Designing a minibinder against yeast TEP1

The target is the tensin-type phosphatase domain of TEP1, a probable phosphatidylinositol 3,4,5-trisphosphate 3-phosphatase from Saccharomyces cerevisiae.

Target sequence: KTKNDIGLRLDISYILVNLIVCSYPVNTYPKLLYRNSLDDLILFLTVYHGKGNFRIFNFRGEKEDSDYKDNDLIGIAAKFESKDFEIQELRSTLINDGKIPISPIDLETRTLVEEETNNVICERIGWLDHFPPPFELLEEIVDGIENYLSVSKNRVAVLHCRMGKGRSGMITVAYLMKYLQCPLGEARLIFMQARFKYGMTNGVTIPSQLRYLRYHEFFITHE

Starting binder, the first template: MPYTPRERRYLRLSRKLLRYHEELGDVVAQDMRRMARQALRLGRIGRRAYREAMARAEAVIAANR

A model of the two together, with the target as the first chain:
């Protein structure tokens, strides 16, 4: 993890400008000492992408007592609502410093954004570790990410499982294959280069996950 | 009792995979068995769709013996 422009240390990777993969965030000790802080993740997303412009897709199906709950997210959101002025000042500073690009869409759609709708912060779509999801669920997840992102160029999808590698990698690769028309090998390389530094692994390596990605490829080409 | 739309899609896709990959021997059929078990466990399909998916995969395994 490295510090960002607001002093937060987060293990996150931008696969695309609007697609983030990260390890499972926590809000309890001792894991808070070495894993992503849930508070810090939400603060980062709020500052860099704006309130209401992010959605977490949580693929972790195994349960632990230390797993964050929906109420934790509601509480964090409420906390940052009460600090909205400070957050907007920090965001303005980052924009002025060139740390957050102002897109033409942001300038054109400011009045349209006033028609904000309720936004789900986290979708829990977990399945067992070491297993790929059933293929119709995989397709539903991939399409759901695109449906969320297609509403606004300001939106970012945040994918995590436990380590942000296997399950999140599989979904990332599947998304790249379907909506960016990347061949399986190229999509795997894109994910690996964005998420893993210095050739530590090929990212998606579990044989069953690779077979299901071939099945995904088959349905894309035979539609 | 008709299958739900999700179950119909699941069964259709599963059948297509079994037909297109039957030259790969048992690997695809074994994957479809594992997938059906997880789909049932996750509530994506009911017991009747599960049994149909299992029967189709097991028929392919039997044909490859």
């Amino acid at each position: 993890k490295t510090k960002n422009d607001i002093g937060l240390r987060l293990d996150i990777s931008y696969i695309l400008v609007n697609l983030i993969v990260c390890s499972y965030p926590v809000n309890t000790y001792p894991k808070l000492l070495y894993r992503n802080s849930l508070d810090d993740l939400i603060l980062f997303l709020t500052v860099y992408h704006g309130k209401g412009n992010f959605r977490i897709f949580n693929f972790r199906g195994e349960k632990e007592d230390s797993d964050y709950k929906d109420n934790d997210l509601i509480g964090i959101a409420a906390k940052f609502e009460s600090k909205d002025f400070e957050i907007q000042e920090l965001r303005s500073t980052l924009i002025n410093d060139g740390k957050i690009p102002i897109s033409p869409i942001d300038l054109e759609t400011r009045t349209l954004v006033e028609e904000e709708t309720n936004n789900v912060i986290c979708e829990r779509i977990g399945w067992l570790d070491h297993f790929p999801p059933p293929f119709e669920l995989l397709e539903e997840i991939v399409d759901g990410i695109e449906n969320y992102l297609s509403v606004s160029k300001n939106r970012v999808a945040v994918l995590h499982c436990r380590m942000g590698k296997g399950r999140s990698g599989m979904i990332t690769v599947a998304y790249l294959m379907k909506y960016l028309q990347c061949p399986l090998g190229e999509a795997r390389l894109i994910f690996m280069q964005a998420r893993f530094k210095y050739g530590m692994t090929n990212g998606v390596t579990i044989p069953s996950q690779l077979r299901y990605l071939r099945y995904h490829e088959f349905f894309i080409t035979h539609e | 009792m008709p299958y739900t739309p999700r179950e119909r899609r699941y069964l259709r896709l599963s059948r297509k995979l079994l037909r297109y990959h039957e030259e790969l021997g048992d690997v695809v059929a074994q994957d479809m068995r594992r997938m059906a078990r997880q789909a049932l466990r996750l509530g994506r399909i009911g017991r009747r769709a599960y049994r149909e998916a299992m029967a189709r995969a097991e028929a392919v395994i039997a044909a490859n013996r």

Every structure and binding outcome here is a computational prediction, not a measurement.

The first candidate makes two swaps in the binder, L17F and M32E, and the predicted outcome is a large decline in binding. In the template, both residues rest against target F135 and Y215, with L17 also reaching F218 and F219. The candidate docks differently: F17 lies against target E136, E139 and E140, while E32 hydrogen-bonds to Y212 and the F135 backbone. Extra bulk or charge may disrupt the fit to the aromatic patch, but neither swap is tested alone. The template stays.

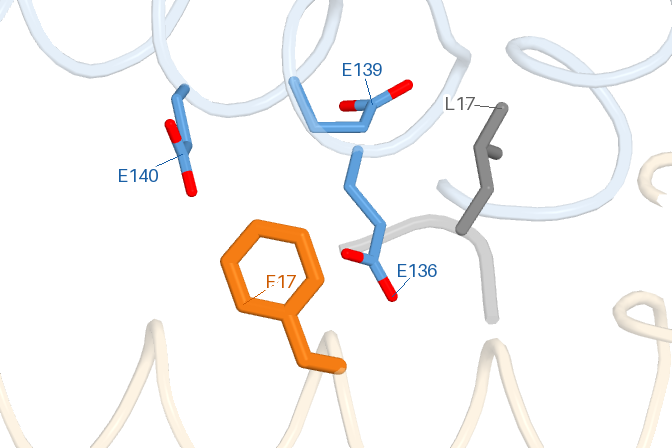
L17F near target E136, E139 and E140, with the old binder laid onto the new pose, the old side chain gray, the new one orange and target residues blue. The close-ups each come from a single predicted structure, whose polar contacts are dashed; only those that persist from model to model count as bonds in the text.

The L13Y candidate outperforms the template in predicted binding. In binder helix 1, leucine touches target F135 and F219; tyrosine keeps both and extends to E136 and E139. Binder R9 also gains a salt bridge to target D143. The longer side chain probably helps by spanning the aromatic patch and its acidic border. This candidate becomes the template.

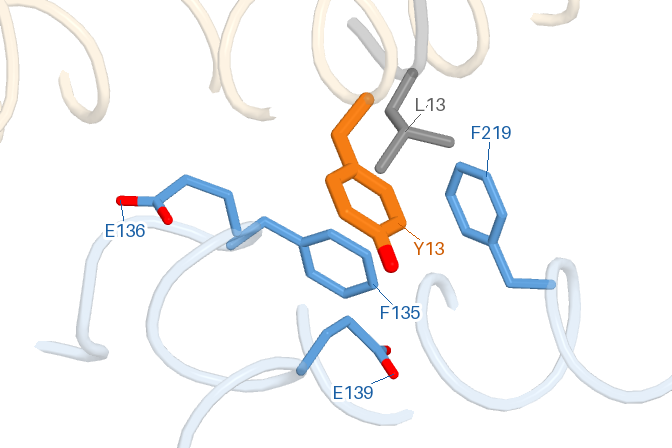
L13Y with target F135, E136, E139 and F219.

With L42T, modelled affinity is far lower than the template's. L42, in binder helix 2, sits against target P134, whereas the shorter, more polar threonine finds no lasting partner. Binder D31 also loses a backbone hydrogen bond with target Y212, so the cost may reflect a wider shift as well as lost nonpolar contact. L42 is kept.

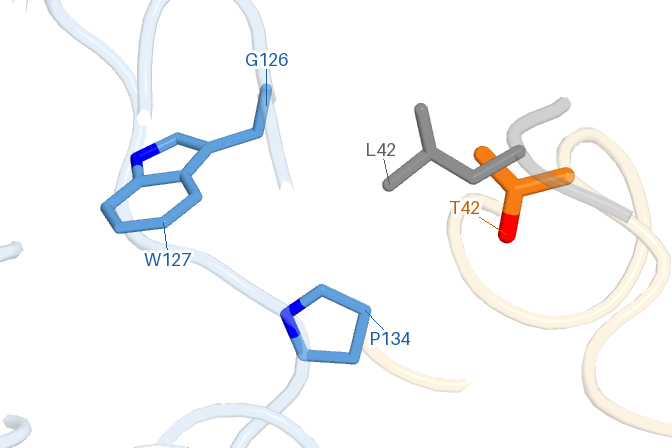
L42T with target G126, W127 and P134.

The candidate carrying H21A and M35D is predicted to bind better. Neither histidine nor alanine at binder position 21 makes a stable target contact here. In helix 2, D35 keeps methionine's contacts with target P134, F135 and Y212, and adds hydrogen bonds to Y212 and the F135 backbone. A carboxylate can accept such bonds from a hydroxyl and a backbone NH, which plausibly explains the gain, though the two swaps are not separated. Both enter the template.

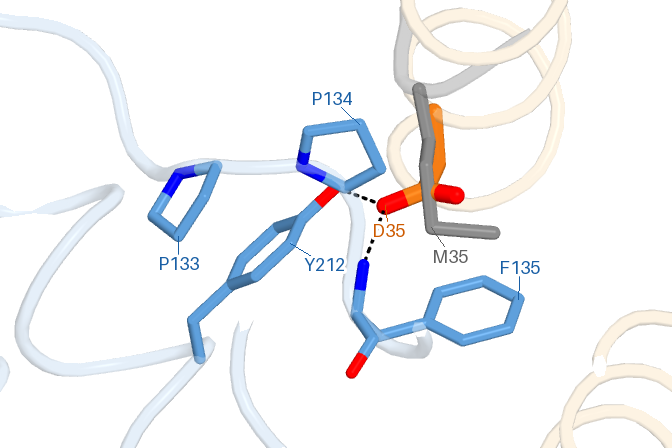
M35D with target P133, P134, F135 and Y212.

Following S14F and V28D, the complex shows slightly improved predicted binding. Binder S14 only grazes target F135, and F14 has no consistent contact. In the binder loop, position 28 trades contact with target Y215 for a salt bridge to R211. That charge pairing may help, as may new contacts from binder L17 and Y20 to the target's aromatic rings, so credit remains unassigned. Both swaps are carried forward.

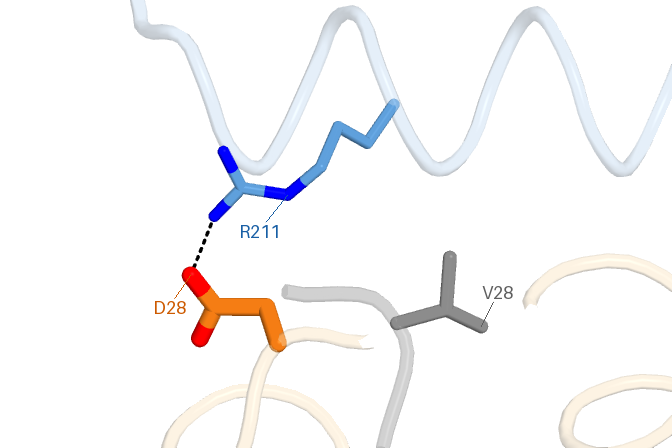
V28D with target R211, the old binder laid onto the new pose.

The next swap is K16E, and the computed outcome is essentially no change in binding. Binder K16 lies against target F219 and forms a salt bridge with E223, while glutamate engages neither. That salt bridge therefore seems dispensable. The template keeps K16.

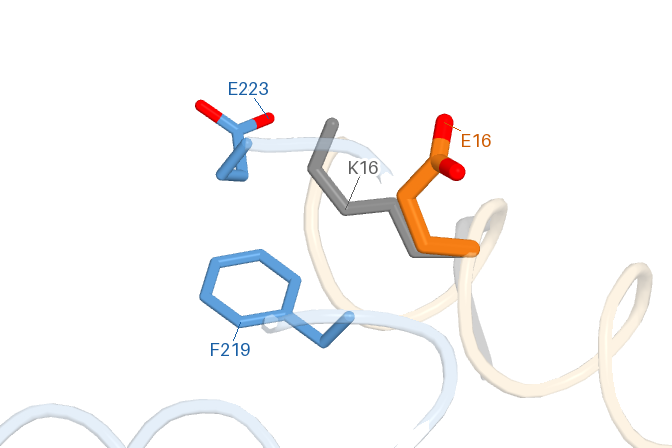
K16E with target F219 and E223.

The candidate with K16R and D28L parallels the template in predicted binding. Binder R16 replaces the salt bridge to target E223 with hydrogen bonds to the backbones of F219 and H222. Binder L28 gives up target R211 and settles against Y215. These exchanges may offset each other or may simply matter little. Neither is adopted.

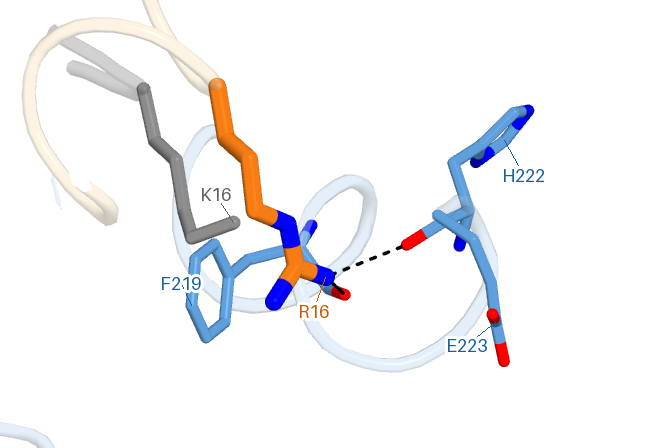
K16R with target F219, H222 and E223.

For R44V, expected affinity is about the same as the template's. From a binder loop, R44 forms salt bridges with target E136 and E140 and touches L137; valine merely brushes E136. Binder R6 picks up salt bridges to both glutamates, which may compensate. The template is unchanged.

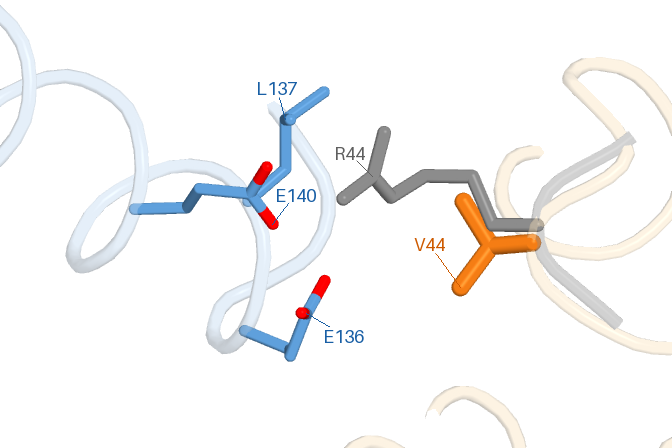
R44V with target E136, L137 and E140.

The candidate combining K16R and D28Q is modelled to bind about as well as the template. Binder R16 stays against target F219 and hydrogen-bonds to the E223 backbone, while Q28 leaves target R211 for Y215. Both original salt bridges again disappear without evident cost, suggesting that position 28 need not be acidic. Neither swap is kept.

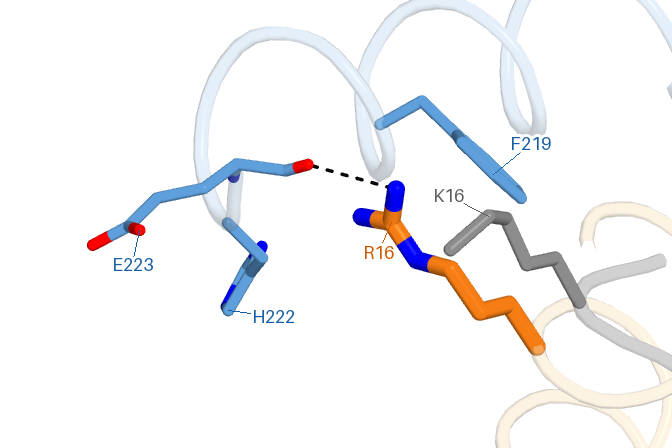
K16R with target F219, H222 and E223.

Following R44I, the complex shows roughly unchanged predicted binding. Isoleucine makes only glancing contact with target E136 and L137 and cannot form arginine's salt bridges. Binder R6 again pairs with target E136, so another basic residue may be covering the loss. R44 stays.

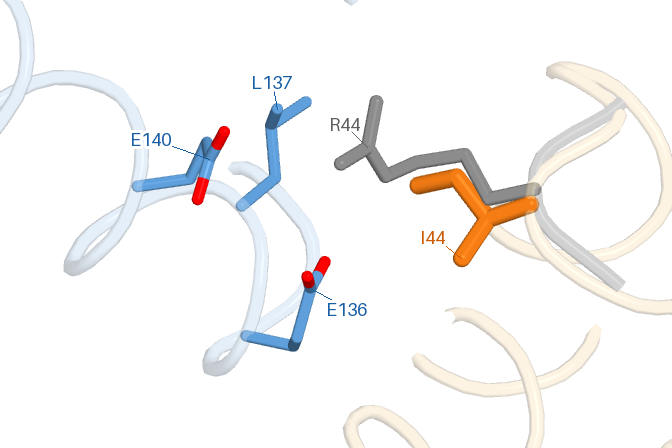
R44I with target E136, L137 and E140.

The binder next receives D26V and R44K, with no appreciable change in computed binding. Loop residue D26 touches target R211, pairs with R214 and makes a backbone hydrogen bond with Y215; valine instead leans on F218. Binder K44 preserves the salt bridges to target E136 and E140. New hydrogen bonds from binder D28 and D31 to target Y215 suggest that the loop region can adjust. The template stands.

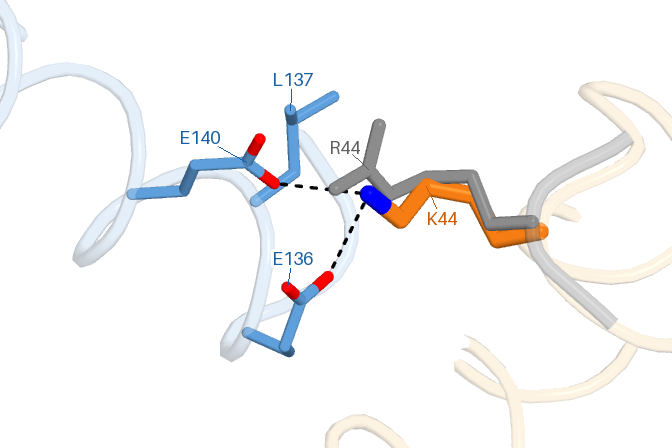
R44K with target E136, L137 and E140.

The candidate with Y13F and Q30D roughly matches the template's predicted binding. Binder F13 retains contact with target F135, E136, E139 and F219, implying that the tyrosine hydroxyl adds little. Binder position 30 has no persistent target contact with either residue. Neither swap is carried forward.

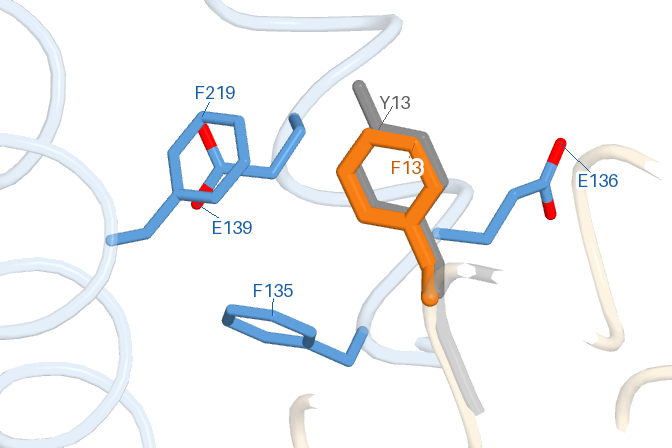
Y13F with target F135, E136, E139 and F219.

With Y20F, modelled affinity appears about the same. In binder helix 1, Y20 touches target F135, Y215, F218 and F219 and hydrogen-bonds to E223. Phenylalanine keeps only F218 and F219, so a ring against that pair may be enough. The template retains Y20.

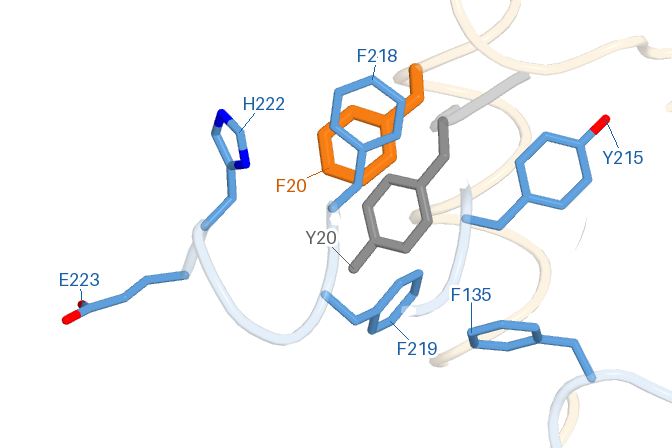
Y20F with target F135, Y215, F218, F219, H222 and E223.

The Y13M candidate is expected to bind about as well as the template. Methionine reaches target F135, E136, E139 and F219 just as tyrosine does, which suggests that reach matters more than aromaticity. Binder L42 loses its contact with target P134 here without penalty, so that contact alone does not explain the L42T result. Y13 stays.

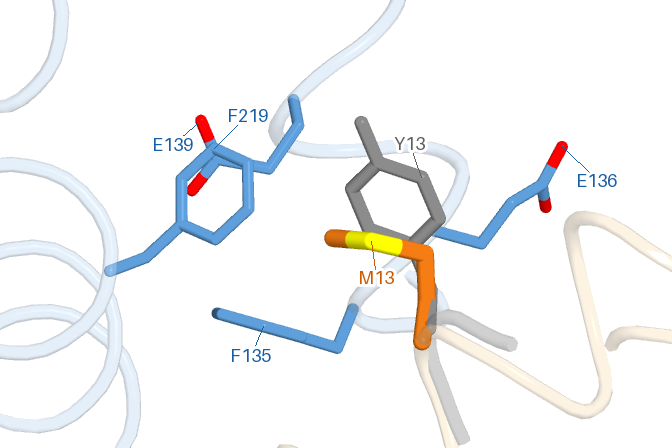
Y13M with target F135, E136, E139 and F219.

Following Y13L and R56Y, the complex shows slightly impaired predicted binding. Binder L13 holds target E136 and F219 but loses F135 and E139. Position 56, in binder helix 3, has no stable target contact before or after. The decline fits leucine's shorter reach and the earlier L13Y gain, although R56Y could contribute. Both swaps are dropped.

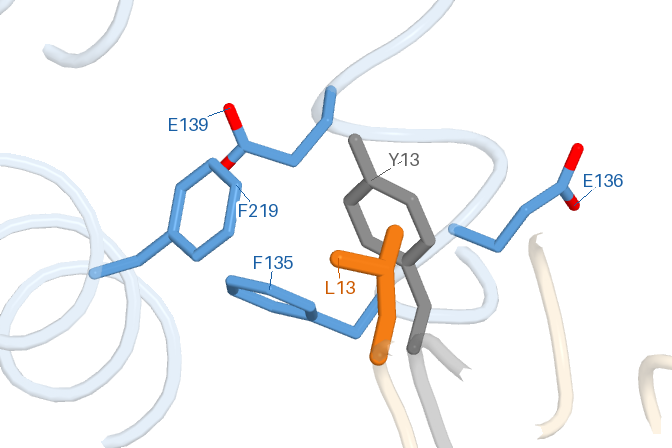
Y13L with target F135, E136, E139 and F219.

Another candidate makes the swap D35F, and the predicted outcome is a large decline in binding. Binder D35 sits against target P134 and hydrogen-bonds to Y212 and the F135 backbone. With phenylalanine, the binder cannot be placed reliably, so its contacts are unknown. The ring cannot make those hydrogen bonds, but the tolerated methionine lacks them too, so rigid bulk may be part of the problem. D35 is kept.

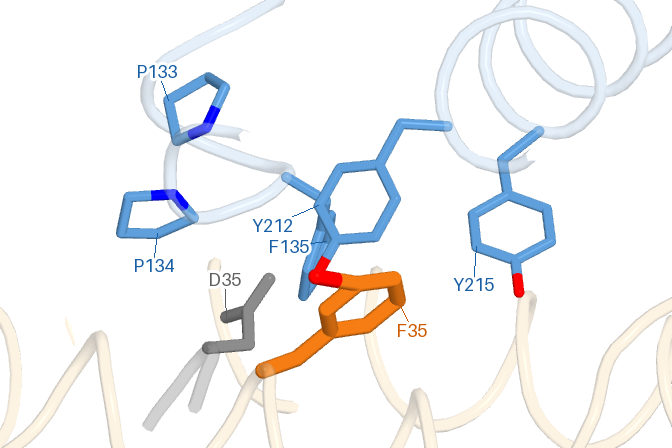
D35F with target P133, P134, F135, Y212 and Y215.

The best design overall carries L13Y, S14F, H21A, V28D and M35D. It is predicted to bind far better than the starting binder, and its interface is modelled with confidence.

Final sequence: MPYTPRERRYLRYFRKLLRYAEELGDVDAQDMRRDARQALRLGRIGRRAYREAMARAEAVIAANR

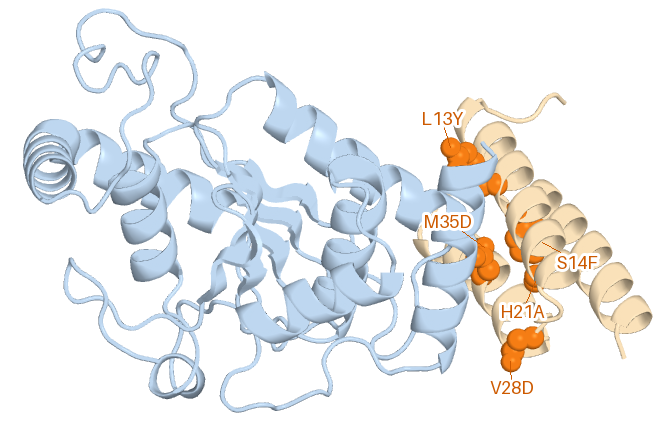
The whole final complex, with the target pale blue, the binder pale orange and side chains that differ from the start as orange spheres.

The predictions favor a binder whose first helix covers target F135, Y215, F218 and F219 with largely nonpolar side chains. Binder position 13 does best with enough reach to span target F135 and E139, as tyrosine, phenylalanine and methionine do. Leucine at 17 and an aromatic ring at 20 fill out this face. On binder helix 2, the favored design has aspartate at 35, hydrogen-bonded to target Y212 and the F135 backbone, and leucine at 42 beside target P134.

Around this core, acidic binder residues 26, 28 and 31 face target R211 and R214, while binder R9 and R44 face target E136 and E140. The charges at binder positions 16, 26, 28 and 44 each appear replaceable. The predictions argue against a bulky ring at 35, threonine at 42, the combination of L17F and M32E and, more mildly, leucine at 13.